Biochemist: A tryptophan on one of the target's strands stands out in this site. The target is a BrnT family toxin from Verrucomicrobiota, and the binder is a nanobody.

The target sequence is: MRFDWDPLKNLSNQEKHGISFELAQTAFDDPDAIVALDAAHSGNLELRWWLLGKVKGKVLTVRYTHRPNGVIRIFGAAWWREGKKRYEEANGIT

The starting nanobody is: EVQLVESGGGLVQPGGSLTLSCAASGSIDSNYVLAWYRQAPGKKRELVAGINGAGNTDYMDSVKGRFTISRDNAKNSVYLQMNSLRAEDTAVYYCAATLIVRFIPVEEYWGQGTLVTVSS

This is the structural model for those sequences.
Amino acid sequence: MRFDWDPLKNLSNQEKHGISFELAQTAFDDPDAIVALDAAHSGNLELRWWLLGKVKGKVLTVRYTHRPNGVIRIFGAAWWREGKKRYEEANGIT
Amino acid sequence: EVQLVESGGGLVQPGGSLTLSCAASGSIDSNYVLAWYRQAPGKKRELVAGINGAGNTDYMDSVKGRFTISRDNAKNSVYLQMNSLRAEDTAVYYCAATLIVRFIPVEEYWGQGTLVTVSS
Repeated sequence: MRFDWDPLKNLSNQEKHGISFELAQTAFDDPDAIVALDAAHSGNLELRWWLLGKVKGKVLTVRYTHRPNGVIRIFGAAWWREGKKRYEEANGIT
Repeated sequence: EVQLVESGGGLVQPGGSLTLSCAASGSIDSNYVLAWYRQAPGKKRELVAGINGAGNTDYMDSVKGRFTISRDNAKNSVYLQMNSLRAEDTAVYYCAATLIVRFIPVEEYWGQGTLVTVSS
């Protein structure tokens, strides 16, 4: 699985949320990770997605889109409270 | 292959309500993300609402609080409850199903659309 991102967005995400995209890509290794469509931020030419996955025991929300050849482009990551709630509901954790 | 058929469109007054239904001919399991799109005359198609296999939902900003997407996997169906309708909601509404494999959308199926007209 291949990842890319804008290096300036990676730095901005670290400044805003304390999370690098290098760390965020490890959320894709969670066997219980779930995918959700980001309807609020999807355009008609580019669908955007949330990946909800555990990193170091905490649920991380990773915002991504896909590129040709199966490349995953990360453009945001945060410890989003609603993302944690959705992950726990999907996996039967209350 | 999945075939999708929308129904429930029609003419409704501003402030009114309408429920759209979409029936799938093939099995829709939790690996499908289901969505409603709309396209108004002379405008680009836009994503209205989506629902994943776990039941998590998301909405475009202009319909939040007014529209509710739901799915019934046993009936191979997805629904859009539309409340407090406005003239700007007038469009052809399309049901879509996207198969997700290893976080990648690999197959996408579309219905033919159902017309919703909101007019005085």

How do they meet?

Structural biologist: That tryptophan, W49, touches the binder's V33 in CDR1 and T98, I100 and P105 in CDR3. CDR2 lies along target residues V35 to A40 and reaches the helix bearing R86 and A90. Numbering runs sequentially along each chain, without an antibody scheme. All structures and changes in binding here are predictions, not measurements.

Biochemist: What does the first trial, D58S in CDR2, do?

Structural biologist: Computed binding goes up. The binder's D58 hydrogen-bonds to the backbone of target A39 and A40, but sits near the target's negatively charged D38. Serine bonds to the backbone of L37 and A39 and stays against A39 and W50, so it probably relieves repulsion while still anchoring the loop. This variant becomes the reference, the best design so far, on which further replacements are made.

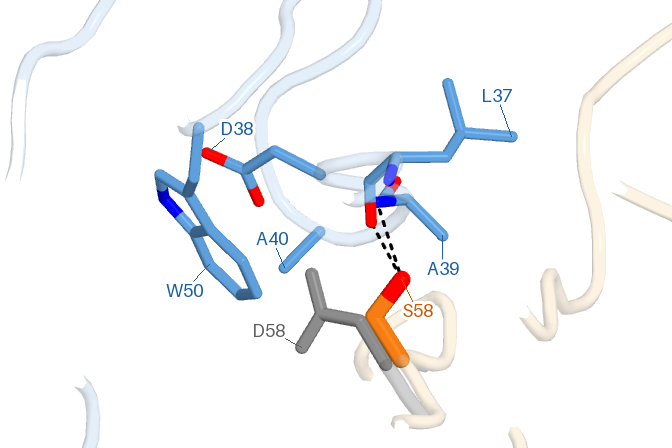
D58S beside target L37, D38, A39, A40 and W50, with the old side chain gray, the new one orange and target residues blue. The close-ups each come from a single predicted structure, whose polar contacts are dashed; a bond that most other predictions lack is treated as absent in the text.

Biochemist: And N56D, in the same loop?

Structural biologist: It is predicted to impair binding severely. Both side chains rest against target R86, while the binder's S58 loses contact with target W50. An acid beside an arginine might look attractive, but no salt bridge appears, and the contacts don't explain so large a drop.

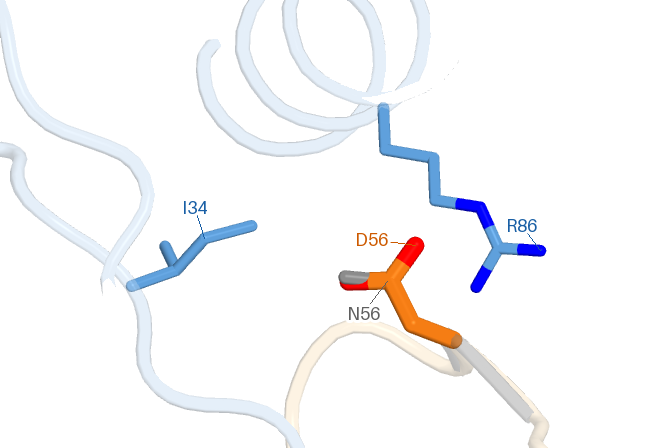
N56D with target I34 and R86.

Biochemist: What about N52L, also in CDR2?

Structural biologist: Computed binding goes down sharply. The binder's N52 hydrogen-bonds to the backbone of target V35 and touches A36. With leucine, the complex cannot be modelled reliably. A hydrocarbon side chain cannot make that bond, which may leave a polar backbone group without a partner.

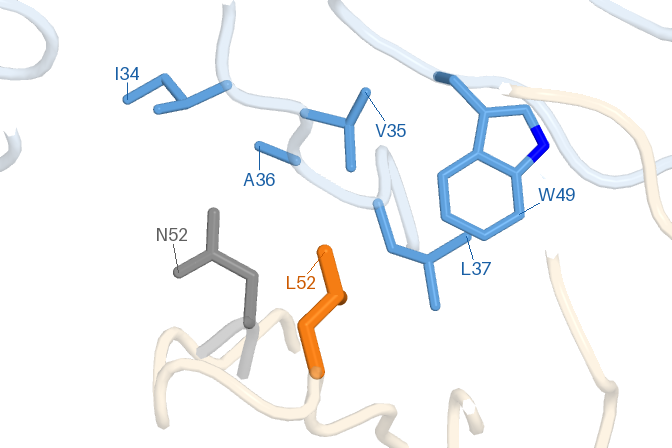
N52L near target I34 to L37 and W49.

Biochemist: How does S58Y fare?

Structural biologist: Predicted binding falls steeply. Serine fits against the target backbone at L37 and A39, whereas the tyrosine variant has no dependable placement. I infer that the ring is too bulky for so close an approach.

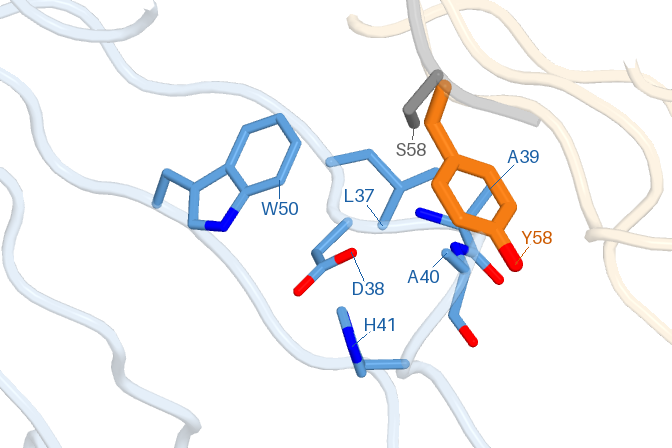
S58Y laid onto the reference's pose, with target L37 to H41 and W50.

Biochemist: What happens with N52D?

Structural biologist: It greatly impairs computed binding, and leaves the binder's position uncertain. Aspartate has nearly the shape of asparagine but lacks its amide hydrogens. That suggests the backbone of target V35 needs a hydrogen-bond donor, although the added charge could also be costly.

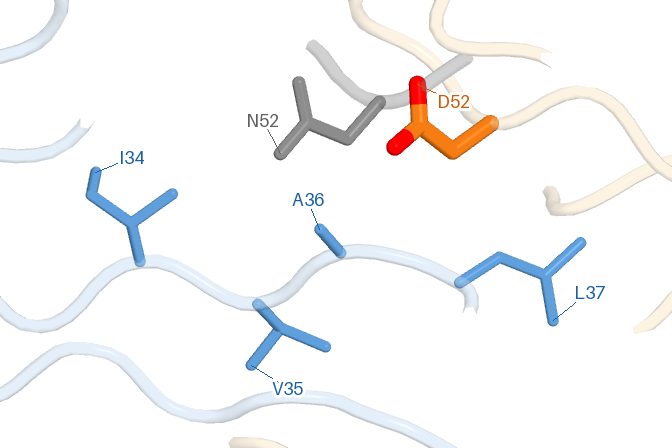
N52D beside target I34, V35, A36 and L37.

Biochemist: And N52W?

Structural biologist: Computed binding goes far down, with no trustworthy arrangement to inspect. Tryptophan can donate a hydrogen bond, but its large ring presumably cannot present that donor to target V35 as the compact amide does. The reference keeps N52.

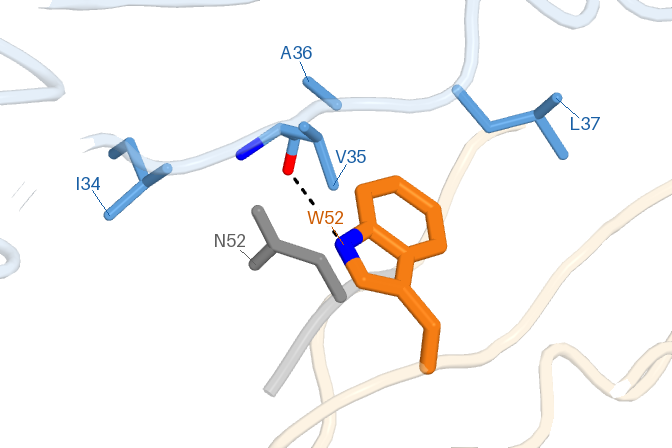
N52W with target I34 to L37.

Biochemist: What does T57D do in CDR2?

Structural biologist: This replacement is predicted to improve binding. Threonine and aspartate both hydrogen-bond to target R86 through their backbone, so the contacts don't account for the gain. Attraction to the arginine or a change in the loop's preferred shape is conceivable. The reference is now T57D+D58S.

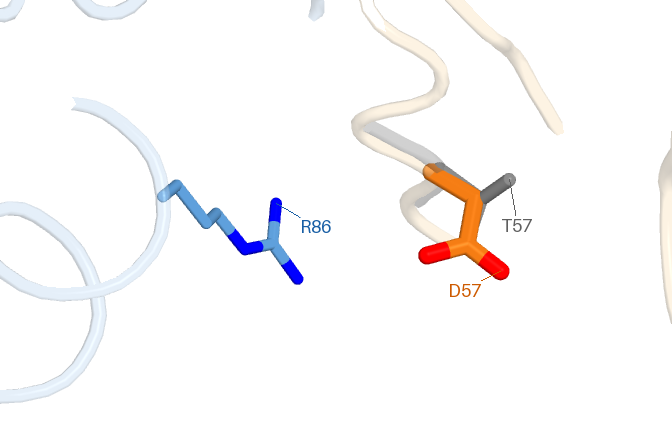
T57D next to target R86.

Biochemist: How does S58Y behave on that background?

Structural biologist: Computed binding again drops sharply. Serine in the reference still bonds to the backbone of target L37 and A39 and touches W50, and tyrosine again yields no reliable complex. Changing the neighbour apparently makes no room for the ring.

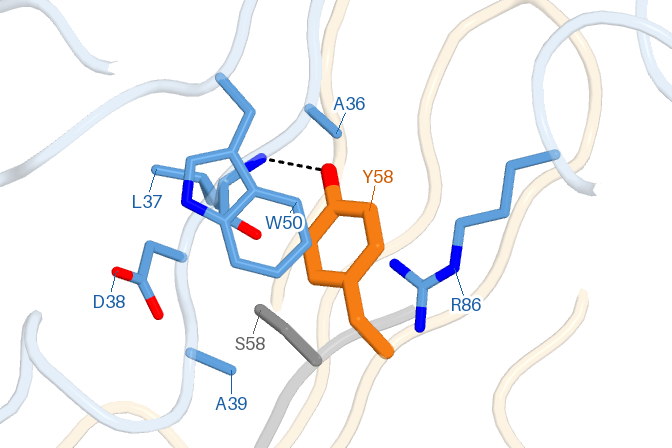
S58Y among target A36 to D38, A39, W50 and R86.

Biochemist: Over in CDR3, what about F103E?

Structural biologist: A large loss of binding is predicted. The binder's F103 nestles among target M1, F28, A33, V35 and L51, with its backbone hydrogen-bonded to Y64. The glutamate variant cannot be placed with any certainty, probably because burying a charge in that hydrophobic pocket is expensive.

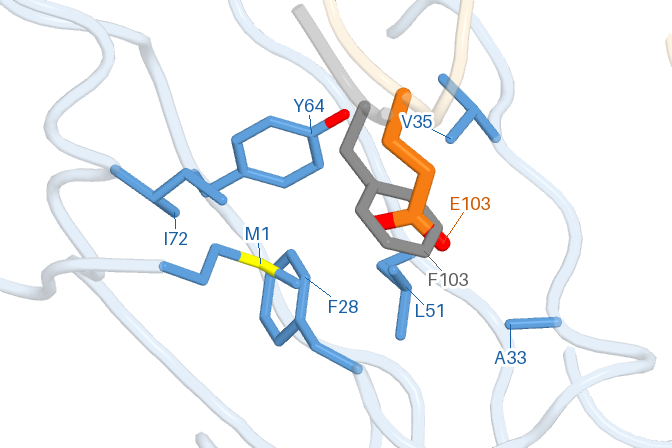
F103E laid onto the reference's pose, with target M1, F28, A33, V35, L51, Y64 and I72.

Biochemist: What comes of S58R?

Structural biologist: Computed binding goes down a long way. Arginine might seem a partner for target D38, but no convincing complex emerges to show anything replacing serine's bonds to the L37 and A39 backbone. Taken with tyrosine, this suggests that small size matters more here than complementary charge.

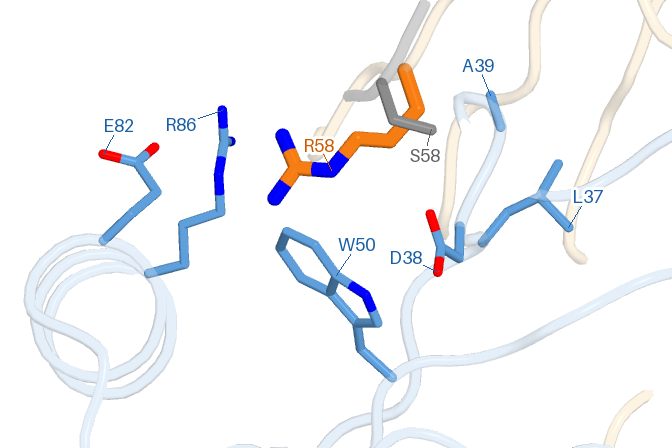
S58R near target L37, D38, A39, W50, E82 and R86.

Biochemist: And Y59I, one position along?

Structural biologist: It impairs predicted binding. The binder's Y59 shares a backbone-to-backbone hydrogen bond with target A40, while isoleucine only grazes A39 and A40. Since the lost bond belongs to the main chain, the effect is probably indirect, with the branched side chain shifting the local backbone. Y59 stays.

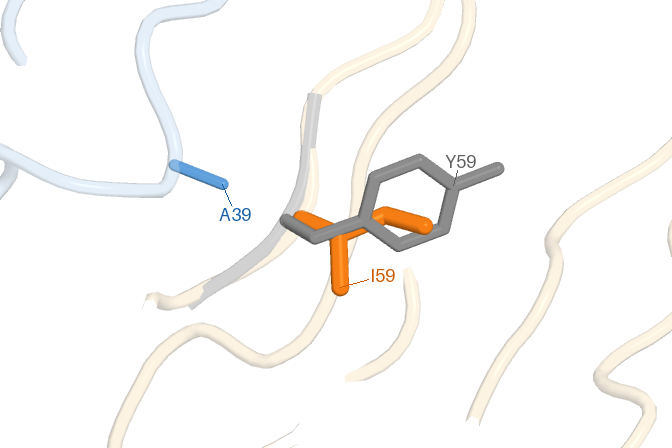
Y59I beside target A39.

Biochemist: How does T98I in CDR3 turn out?

Structural biologist: Computed binding goes up. In the reference, threonine only brushes target W49, whereas isoleucine settles against it. Exchanging a hydroxyl for more hydrocarbon plausibly gives the indole ring a better nonpolar partner. The replacement is carried forward, making the reference T57D+D58S+T98I.

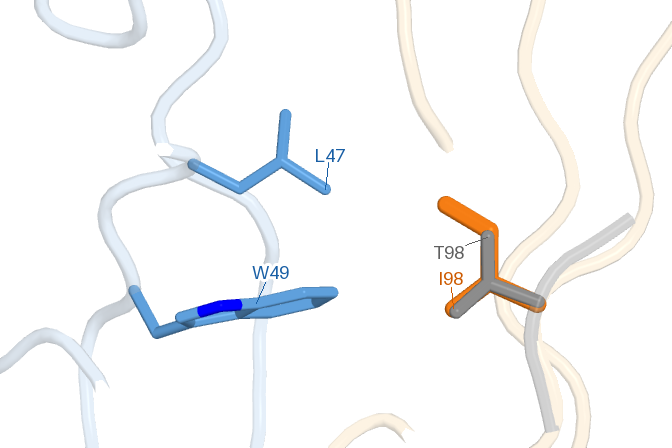
T98I with target L47 and W49.

Biochemist: What about I104L, further along that loop?

Structural biologist: Predicted binding is about the same. Isoleucine touches target H66, G70 and I72, leucine keeps only G70, and the binder's F103 no longer leans on target Y64. Those particular contacts seem dispensable with a similar hydrophobic residue in place, but the reference retains I104.

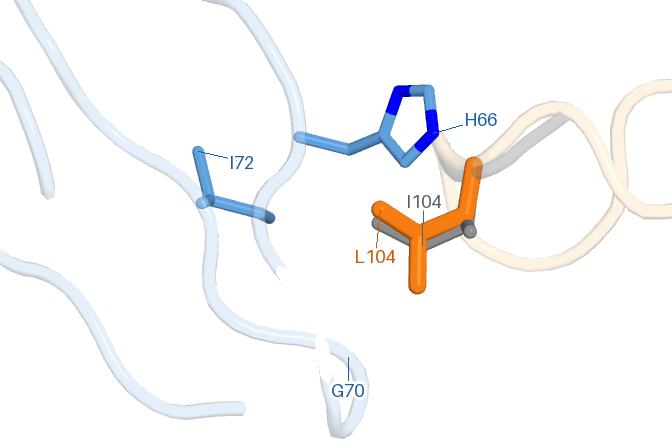
I104L beside target H66, G70 and I72.

Biochemist: And F103G?

Structural biologist: Computed binding goes down. Glycine preserves the backbone hydrogen bond to target Y64 but gives up all the ring's packing in the pocket. Elsewhere, binder A54 parts from target A90, binder D57 loses its bond to target R86, and binder I104 leaves target G70. The ring may therefore help seat the whole nanobody, and it stays.

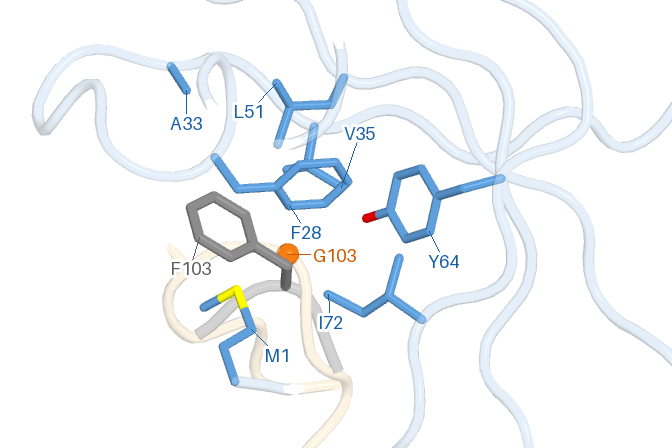
F103G among target M1, F28, A33, V35, L51, Y64 and I72.

Biochemist: What is the result of I98L?

Structural biologist: Computed binding holds roughly steady. Leucine lies against target W49 as isoleucine does, and the binder's F103 gains a contact with target I72. Nonpolar bulk seems to count for more than the exact branching. I98 remains in the reference.

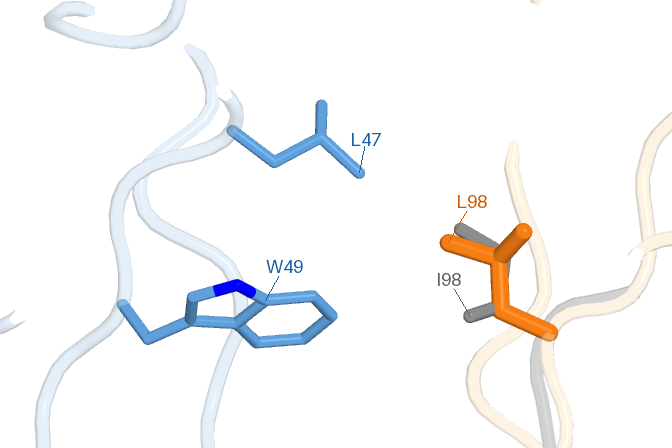
I98L next to target L47 and W49.

Biochemist: What does I104P do?

Structural biologist: It is predicted to impair binding heavily. Isoleucine lies against target H66, G70 and I72, but where the proline variant sits is unclear. Because leucine sheds some of those contacts harmlessly, I suspect proline's constrained backbone distorts the loop right beside the binder's F103.

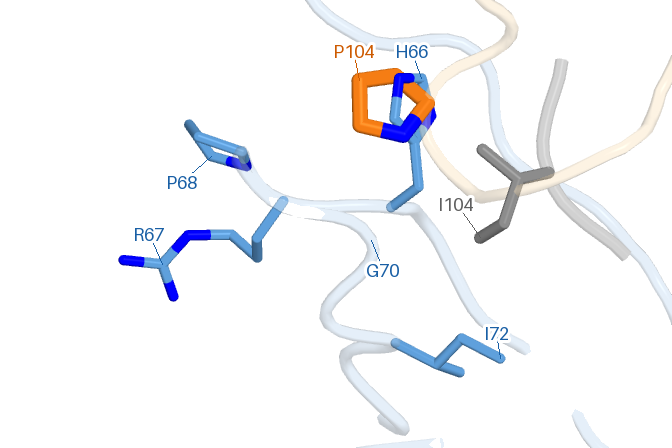
I104P laid onto the reference's pose, with target H66, R67, P68, G70 and I72.

Biochemist: Back in CDR2, how does A54V fare?

Structural biologist: There is little change in predicted binding. Alanine and valine both touch A90 on the target's helix, so the extra methyl groups appear to fit without adding anything useful. The reference keeps alanine.

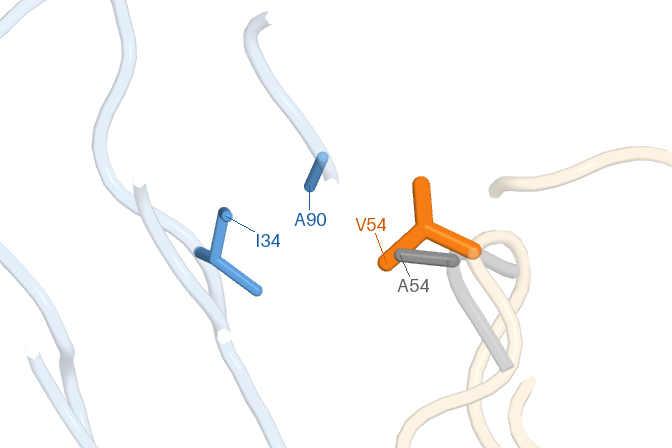
A54V with target I34 and A90.

Biochemist: What about V33Y in CDR1?

Structural biologist: Computed binding plunges. Valine tucks against target L37 and W49, and the tyrosine variant has no well-defined fit. The likely reason is crowding, since a space that suits valine may not admit an aromatic ring.

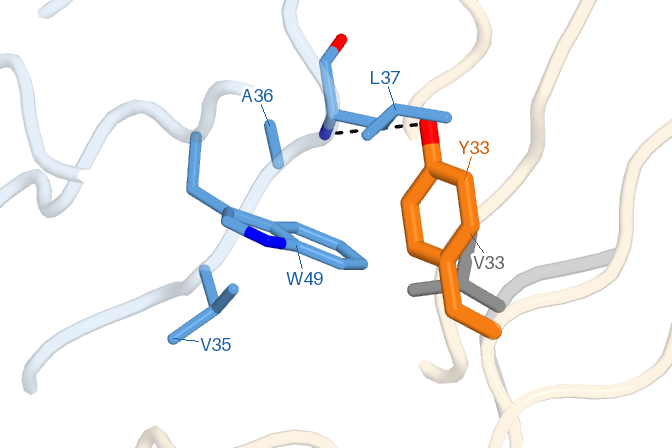
V33Y near target V35, A36, L37 and W49.

Biochemist: And D57N?

Structural biologist: Predicted binding is essentially unchanged, so D57 stays. The backbone hydrogen bond to target R86 persists, though the binder's F103 loses its packing against target Y64. As neutral asparagine does about as well, charge is unlikely to explain aspartate's advantage over threonine. Both lack threonine's branch next to the backbone, which may suit this stretch of the loop.

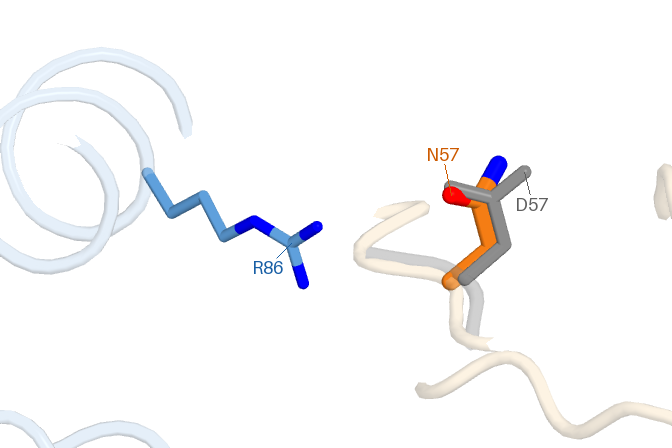
D57N beside target R86.

Biochemist: Which design comes out best overall?

Structural biologist: It is T57D+D58S+T98I, whose computed binding is far above that of the start, and whose interface is modelled with confidence.

Its sequence is: EVQLVESGGGLVQPGGSLTLSCAASGSIDSNYVLAWYRQAPGKKRELVAGINGAGNDSYMDSVKGRFTISRDNAKNSVYLQMNSLRAEDTAVYYCAAILIVRFIPVEEYWGQGTLVTVSS

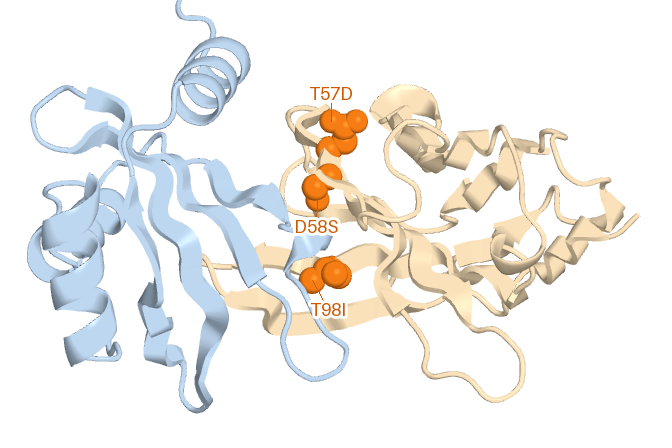
The whole final complex, with the target pale blue, the binder pale orange and the side chains of T57D+D58S+T98I as orange spheres.

Biochemist: So what does this target want from a binder?

Structural biologist: The predictions favor well-fitted hydrophobic residues alongside a CDR2 that hydrogen-bonds to the target's backbone. On the hydrophobic side, that means the binder's F103 in the pocket around target F28, V35 and L51, and isoleucine or leucine at binder position 98 against target W49. A compact V33 adjoins that tryptophan, as do the binder's I100 and P105, which no trial varies. Binder position 104 accepts isoleucine or leucine.

In CDR2, they favor asparagine at 52 for the backbone of target V35, and a small, neutral serine at 58 for the backbone around target D38. They also favor keeping the binder's Y59 by target A40 and its N56 by target R86. Binder position 57 does well with aspartate or asparagine, and 54 with alanine or valine.

On the binder, the predictions argue against bulky side chains at 33, 52 and 58, acids at 52, 56, 58 and 103, leucine at 52, isoleucine at 59, proline at 104, and leaving the pocket empty by removing the ring at 103.